Interviewer: How does a binder hold a greasy strand whose backbone still needs hydrogen bonds? That is the problem on this bacterial DM13 domain-containing protein.

The target is: MKNLSSFAAALILMGIATTTAPHAAYAQNKPMNDHMGQLQMMELGKTGKFKGVEVNGGFATLYKMDNKFHLKWSDDFKIPGTPAPSWQVVDAQGNTYLLQQLKIAGDKQNRDIVLPSYIKSVAKVQIWCSFAEVNLGEASFAKAMTLAR

The starting minibinder is: SIQRELERAVAAAIEELRRRFRELLRRRRAAGLNGPLKITIPVRIRVEAGDEVRNVRLKQTFPFDDVDDAEEHEDEVLRDIAQLLLAQ

Designer: The structures and outcomes here are all predictions, and experiments might disagree. The binder's first strand pairs with target residues F7 to T19, while its first helix covers target I12, M14 and I16. Its second helix meets target S117, Y118 and K120.

Interviewer: Would R20Q with P42E hurt the binder's grip?

Designer: No, the predicted grip improves, and this variant becomes the parent. Binder Q20 still rests against target I16 but loses arginine's hydrogen bond to the target M14 backbone. Binder E42 keeps the backbone bond to target G15. Removing proline may favor a regular strand, though neither mutation is tested alone.

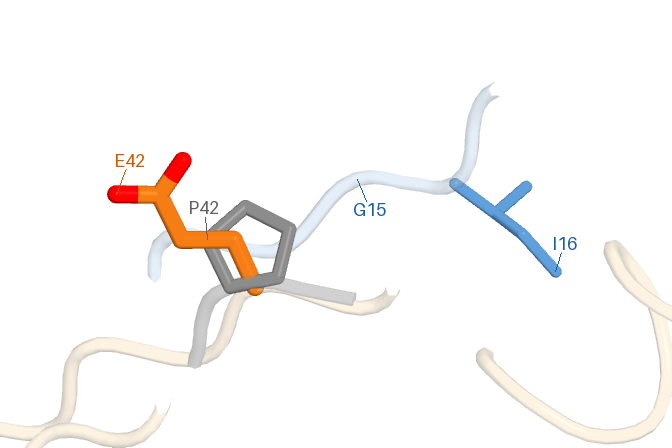
P42E beside target G15 and I16, with the old side chain gray, the new one orange and target residues blue. These views use one predicted model apiece and draw its polar contacts as dashes; the discussion ignores those that don't recur across predictions.

Interviewer: How would binding shift with E48I and Q60S?

Designer: It would likely weaken, so the parent stays. Binder position 48 loses its backbone pairing with target A9. On the binder's second strand, the shorter S60 gives up both contact with target Y97 and a hydrogen bond to target L98. Either loss could matter.

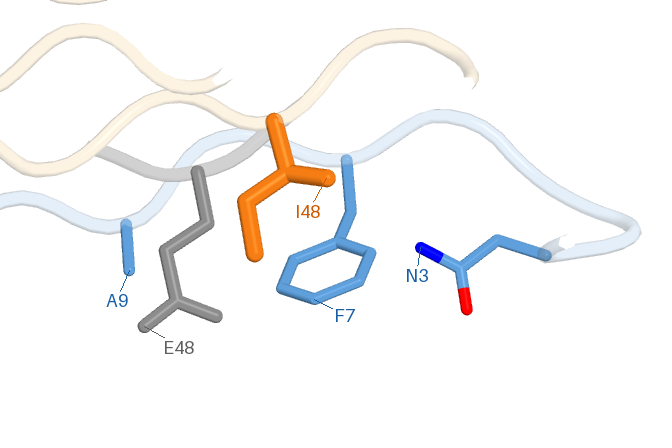
E48I with target N3, F7 and A9.

Interviewer: Does L37T with T61F weaken the interaction?

Designer: Yes, the modelled interaction weakens. Both strand positions only graze the target in the parent, so their own contacts explain little. The pose shifts, and the first helix trades several contacts for others.

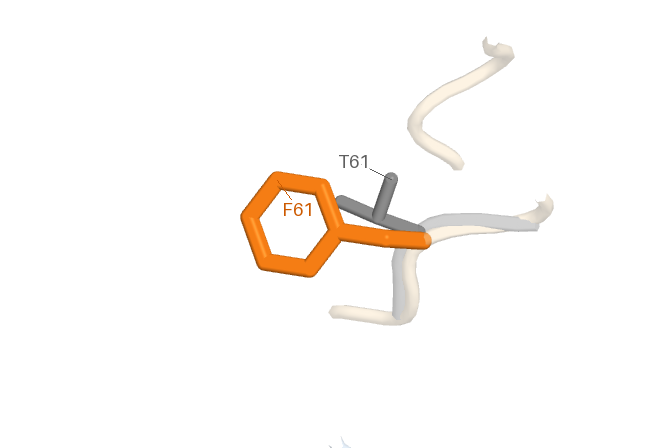
T61F, with the old binder laid onto the new pose and no target residue close enough to draw.

Interviewer: Would A9V with L58F loosen the grip?

Designer: No, predicted binding holds steady, and the parent stays. Binder position 9 moves from target I12 to A8, while binder F58 makes no lasting contact. As the pose shifts, new helix contacts with target I12 and M14 may offset those lost.

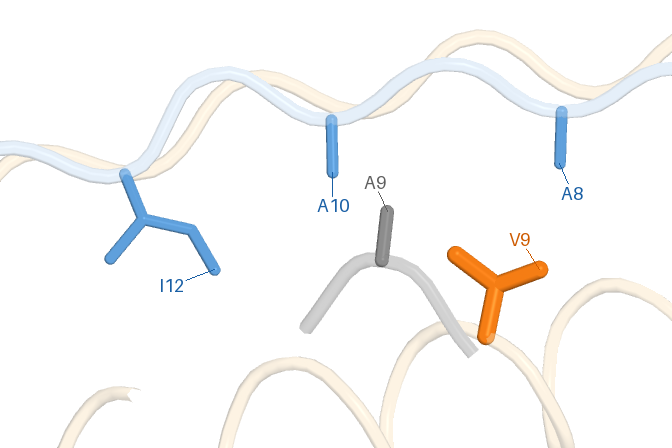
A9V with target A8, A10 and I12.

Interviewer: What happens if the binder takes on F21M, D65M and D80P?

Designer: Binding would likely weaken greatly. In the parent, F21 lies against target I16, D65 brushes target K120, and D80 hydrogen-bonds to target Y118. The variant has no reliable pose to compare, but proline could disrupt the second helix.

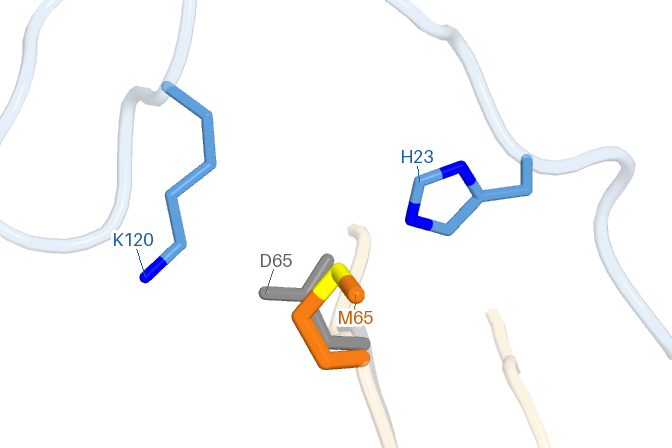
D65M with target H23 and K120, the variant laid onto the parent's pose.

Interviewer: Does F21L with D80G weaken the interaction?

Designer: Yes, severely, the prediction says. Binder position 21 loses target I16, and binder position 80 loses target Y118. Flexible glycine may also destabilize the helix, although the two mutations cannot be separated here.

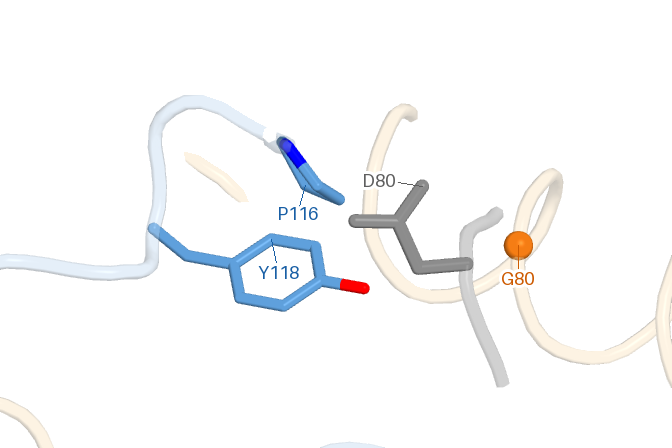
D80G with target P116 and Y118.

Interviewer: Would R46M, H73Y and D80I hurt the grip?

Designer: Yes, predicted binding falls sharply. The parent's R46 pairs with the target L11 backbone, while its H73 and D80 hydrogen-bond to target S117 and Y118. Changing both polar partners may be costly, but the variant's placement is too uncertain to tell.

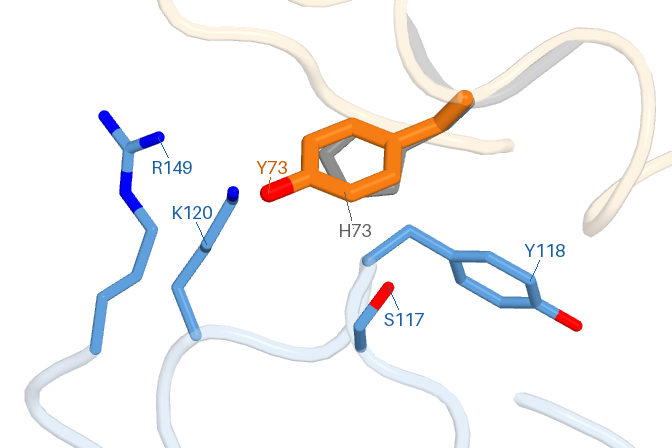
H73Y with target S117, Y118, K120 and R149, the variant laid onto the parent's pose.

Interviewer: How would binding respond to F62Y and E74R?

Designer: It would probably strengthen, and both mutations carry forward. Binder Y62 keeps an aromatic ring against target Y118, and binder position 74 has no stable contact before or after. Binder Q60 actually loses its contacts, so the interface doesn't explain the gain.

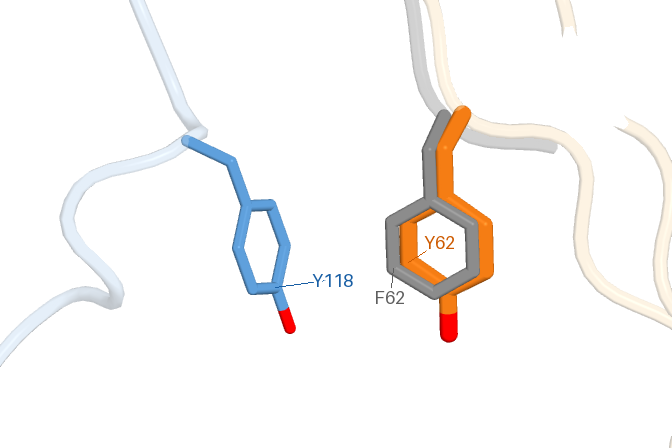
F62Y with target Y118.

Interviewer: Do Q20L, I41M and D69K weaken the interaction?

Designer: Yes, the computed interaction is far weaker. Binder positions 20 and 41 both leave target I16, with the new leucine settling on target M14. D69K removes the salt bridge to target K120, and the like charges may repel.

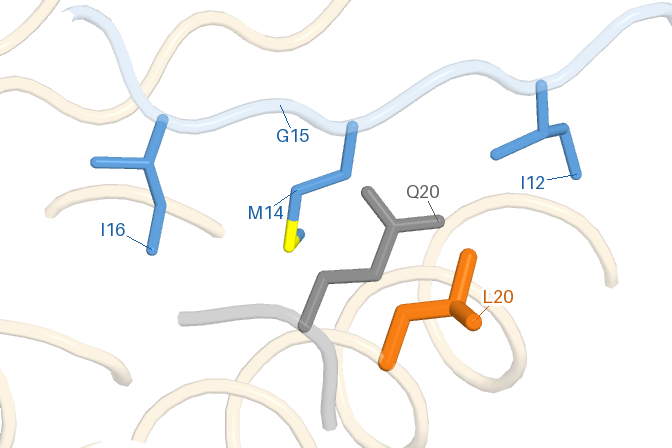
Q20L with target I12, M14, G15 and I16.

Interviewer: Would P36K with I45L hurt the binder's hold?

Designer: Yes, a large loss is expected. Binder position 36 loses its backbone bond to target A21, and binder position 45 moves from target I12 to A8. The whole pose differs, so the cause is hard to localize.

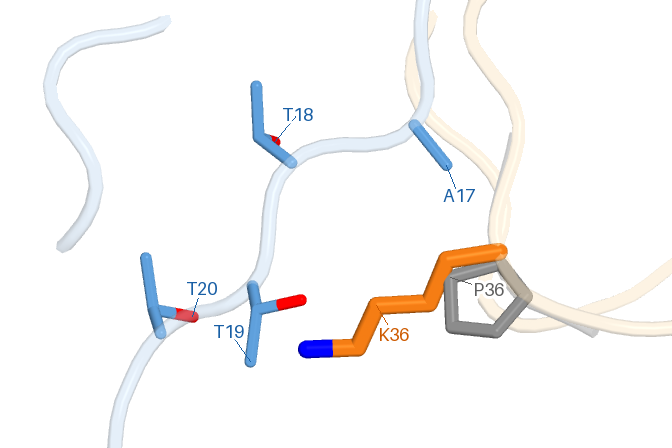
P36K with target A17, T18, T19 and T20, the old binder laid onto the new pose.

Interviewer: How would binding shift with R28E, I45V and D80A?

Designer: It would probably not shift, and the parent stays. In a different pose, binder positions 28 and 45 release target T18 and I12, while binder A80 only skims target Y118. The aspartate's hydrogen bond thus seems dispensable here. Perhaps alanine suits the helix better than proline, glycine or isoleucine, though each comes with other mutations.

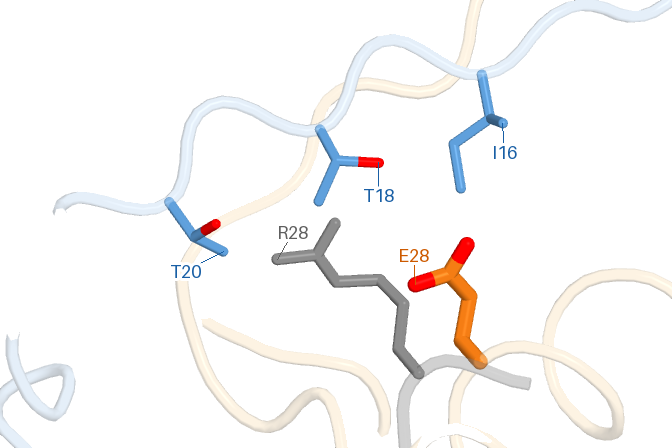
R28E with target I16, T18 and T20.

Interviewer: Does L37Y with T40L weaken the interaction?

Designer: Yes, it is predicted to weaken. The new side chains reach target M14 and L13, respectively, but binder positions 40 and 36 lose their backbone bonds to target A17 and A21. The added packing apparently fails to repay the lost pairing.

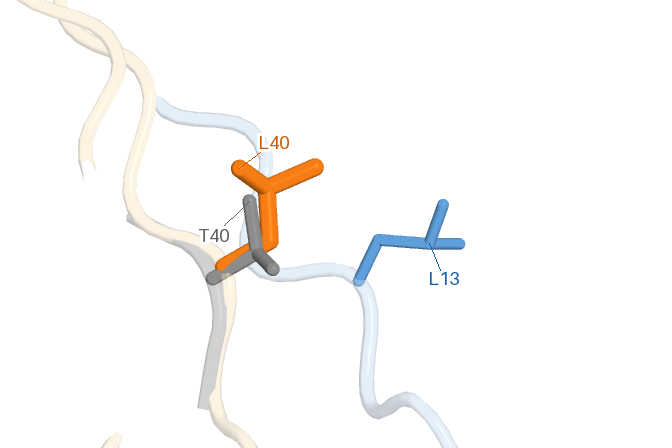
T40L with target L13, the old binder laid onto the new pose.

Interviewer: Would A9Q, L33E and N55R hurt the grip?

Designer: No, modelled binding improves, making this the parent. Binder position 9 moves from target I12 to A8, while binder positions 33 and 55 still lack lasting contacts. The strand pairing slides by two residues, so binder T40 now faces target G15 instead of A17. The helix follows, bringing binder E16 and L17 onto target I12, and binder Q20 onto target M14. This alignment may fit better, but no single mutation can take the credit.

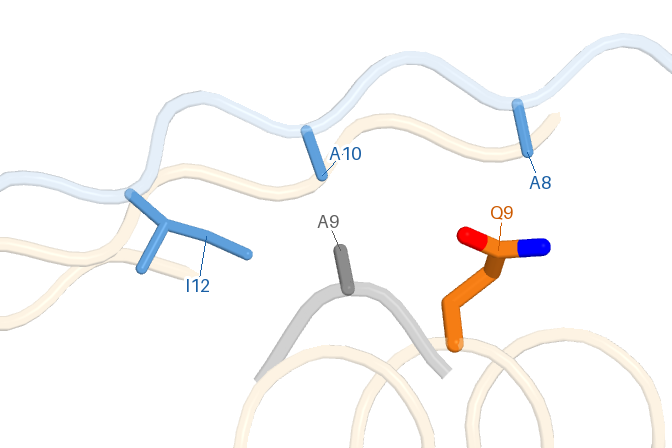
A9Q with target A8, A10 and I12.

Interviewer: What would R8I and E76K do to binding?

Designer: It would likely weaken. Binder position 8 stays off the interface. Binder K76 still touches target P116 and Y118 but loses glutamate's hydrogen bonds to target S117. Lysine's side chain cannot accept such bonds, a plausible cause.

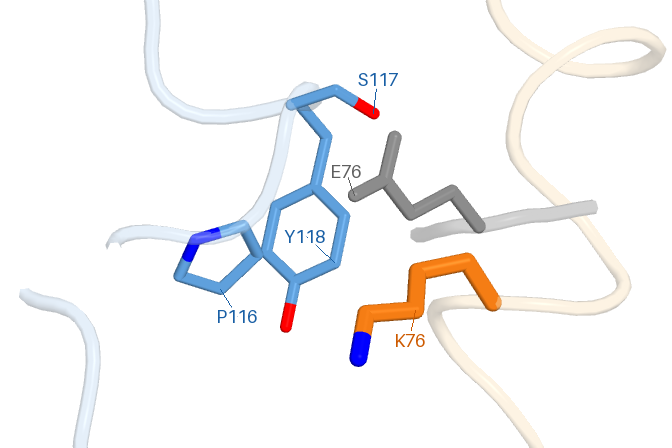
E76K with target P116, S117 and Y118.

Interviewer: Does R44K with R74M weaken the interaction?

Designer: No, the predicted interaction is essentially unaffected, and neither is kept. Binder position 44 goes from backbone pairing with target L11 to a glancing touch, and binder position 74 remains uninvolved. The contacts don't reveal why that loss is tolerated.

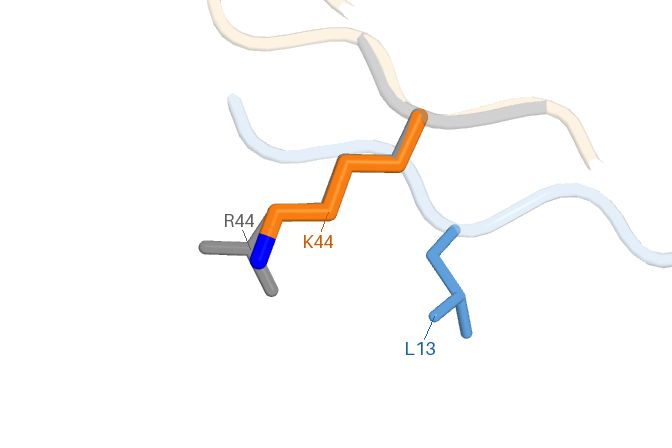
R44K with target L13, the old binder laid onto the new pose.

Interviewer: Would F21L, T40R and R46S loosen the grip?

Designer: No, binding is expected to hold steady, and the parent stays. Binder L21 covers target M14 as phenylalanine does. Binder R40 and S46 keep their bonds to target G15 and A9, presumably because these use only backbone atoms.

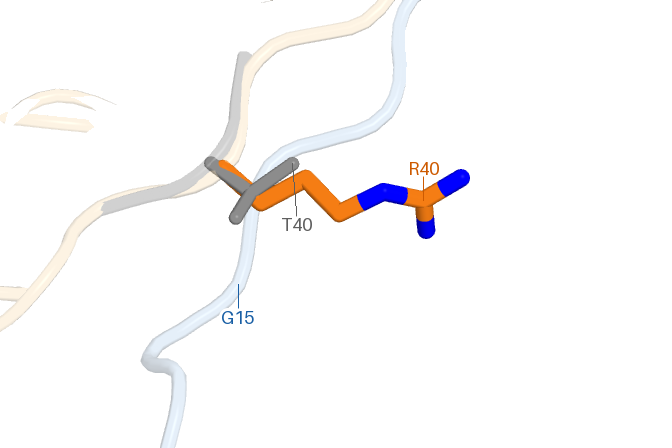
T40R with target G15.

Interviewer: Which design comes out best overall?

Designer: The one carrying A9Q, R20Q, L33E, P42E, N55R, F62Y and E74R. It is predicted to bind far better than the start, with a confidently modelled interface.

Its sequence is: SIQRELERQVAAAIEELRRQFRELLRRRRAAGENGPLKITIEVRIRVEAGDEVRRVRLKQTYPFDDVDDAEEHRDEVLRDIAQLLLAQ

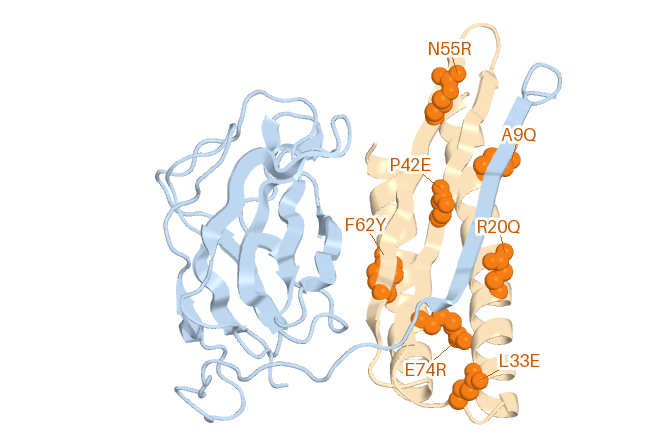
The whole final complex, with the target pale blue, the binder pale orange and side chains that differ from the start as orange spheres.

Interviewer: So what does this target want from a binder?

Designer: The predictions favor a strand whose even positions, 38 to 48, pair with the target backbone from A17 to F7. Side chains can vary at binder 40 and 46 when that pairing survives. Hydrophobic binder residues L17, F21, L24, I39, I41, I45 and V47 cover the target's ridge of A8, A10, I12, M14 and I16.

At the second patch, they favor an aromatic ring at binder 62 against target Y118, hydrogen-bonding side chains at binder 73 and 76 for target S117, and an acid at binder 69 for target K120. Binder 80 accommodates aspartate or, in another pose, alanine. Since the mutations come in groups, the cautions are inferences: avoid lysine at binder 69 or 76, helix breakers at binder 80, and extra hydrophobic bulk that costs backbone pairing.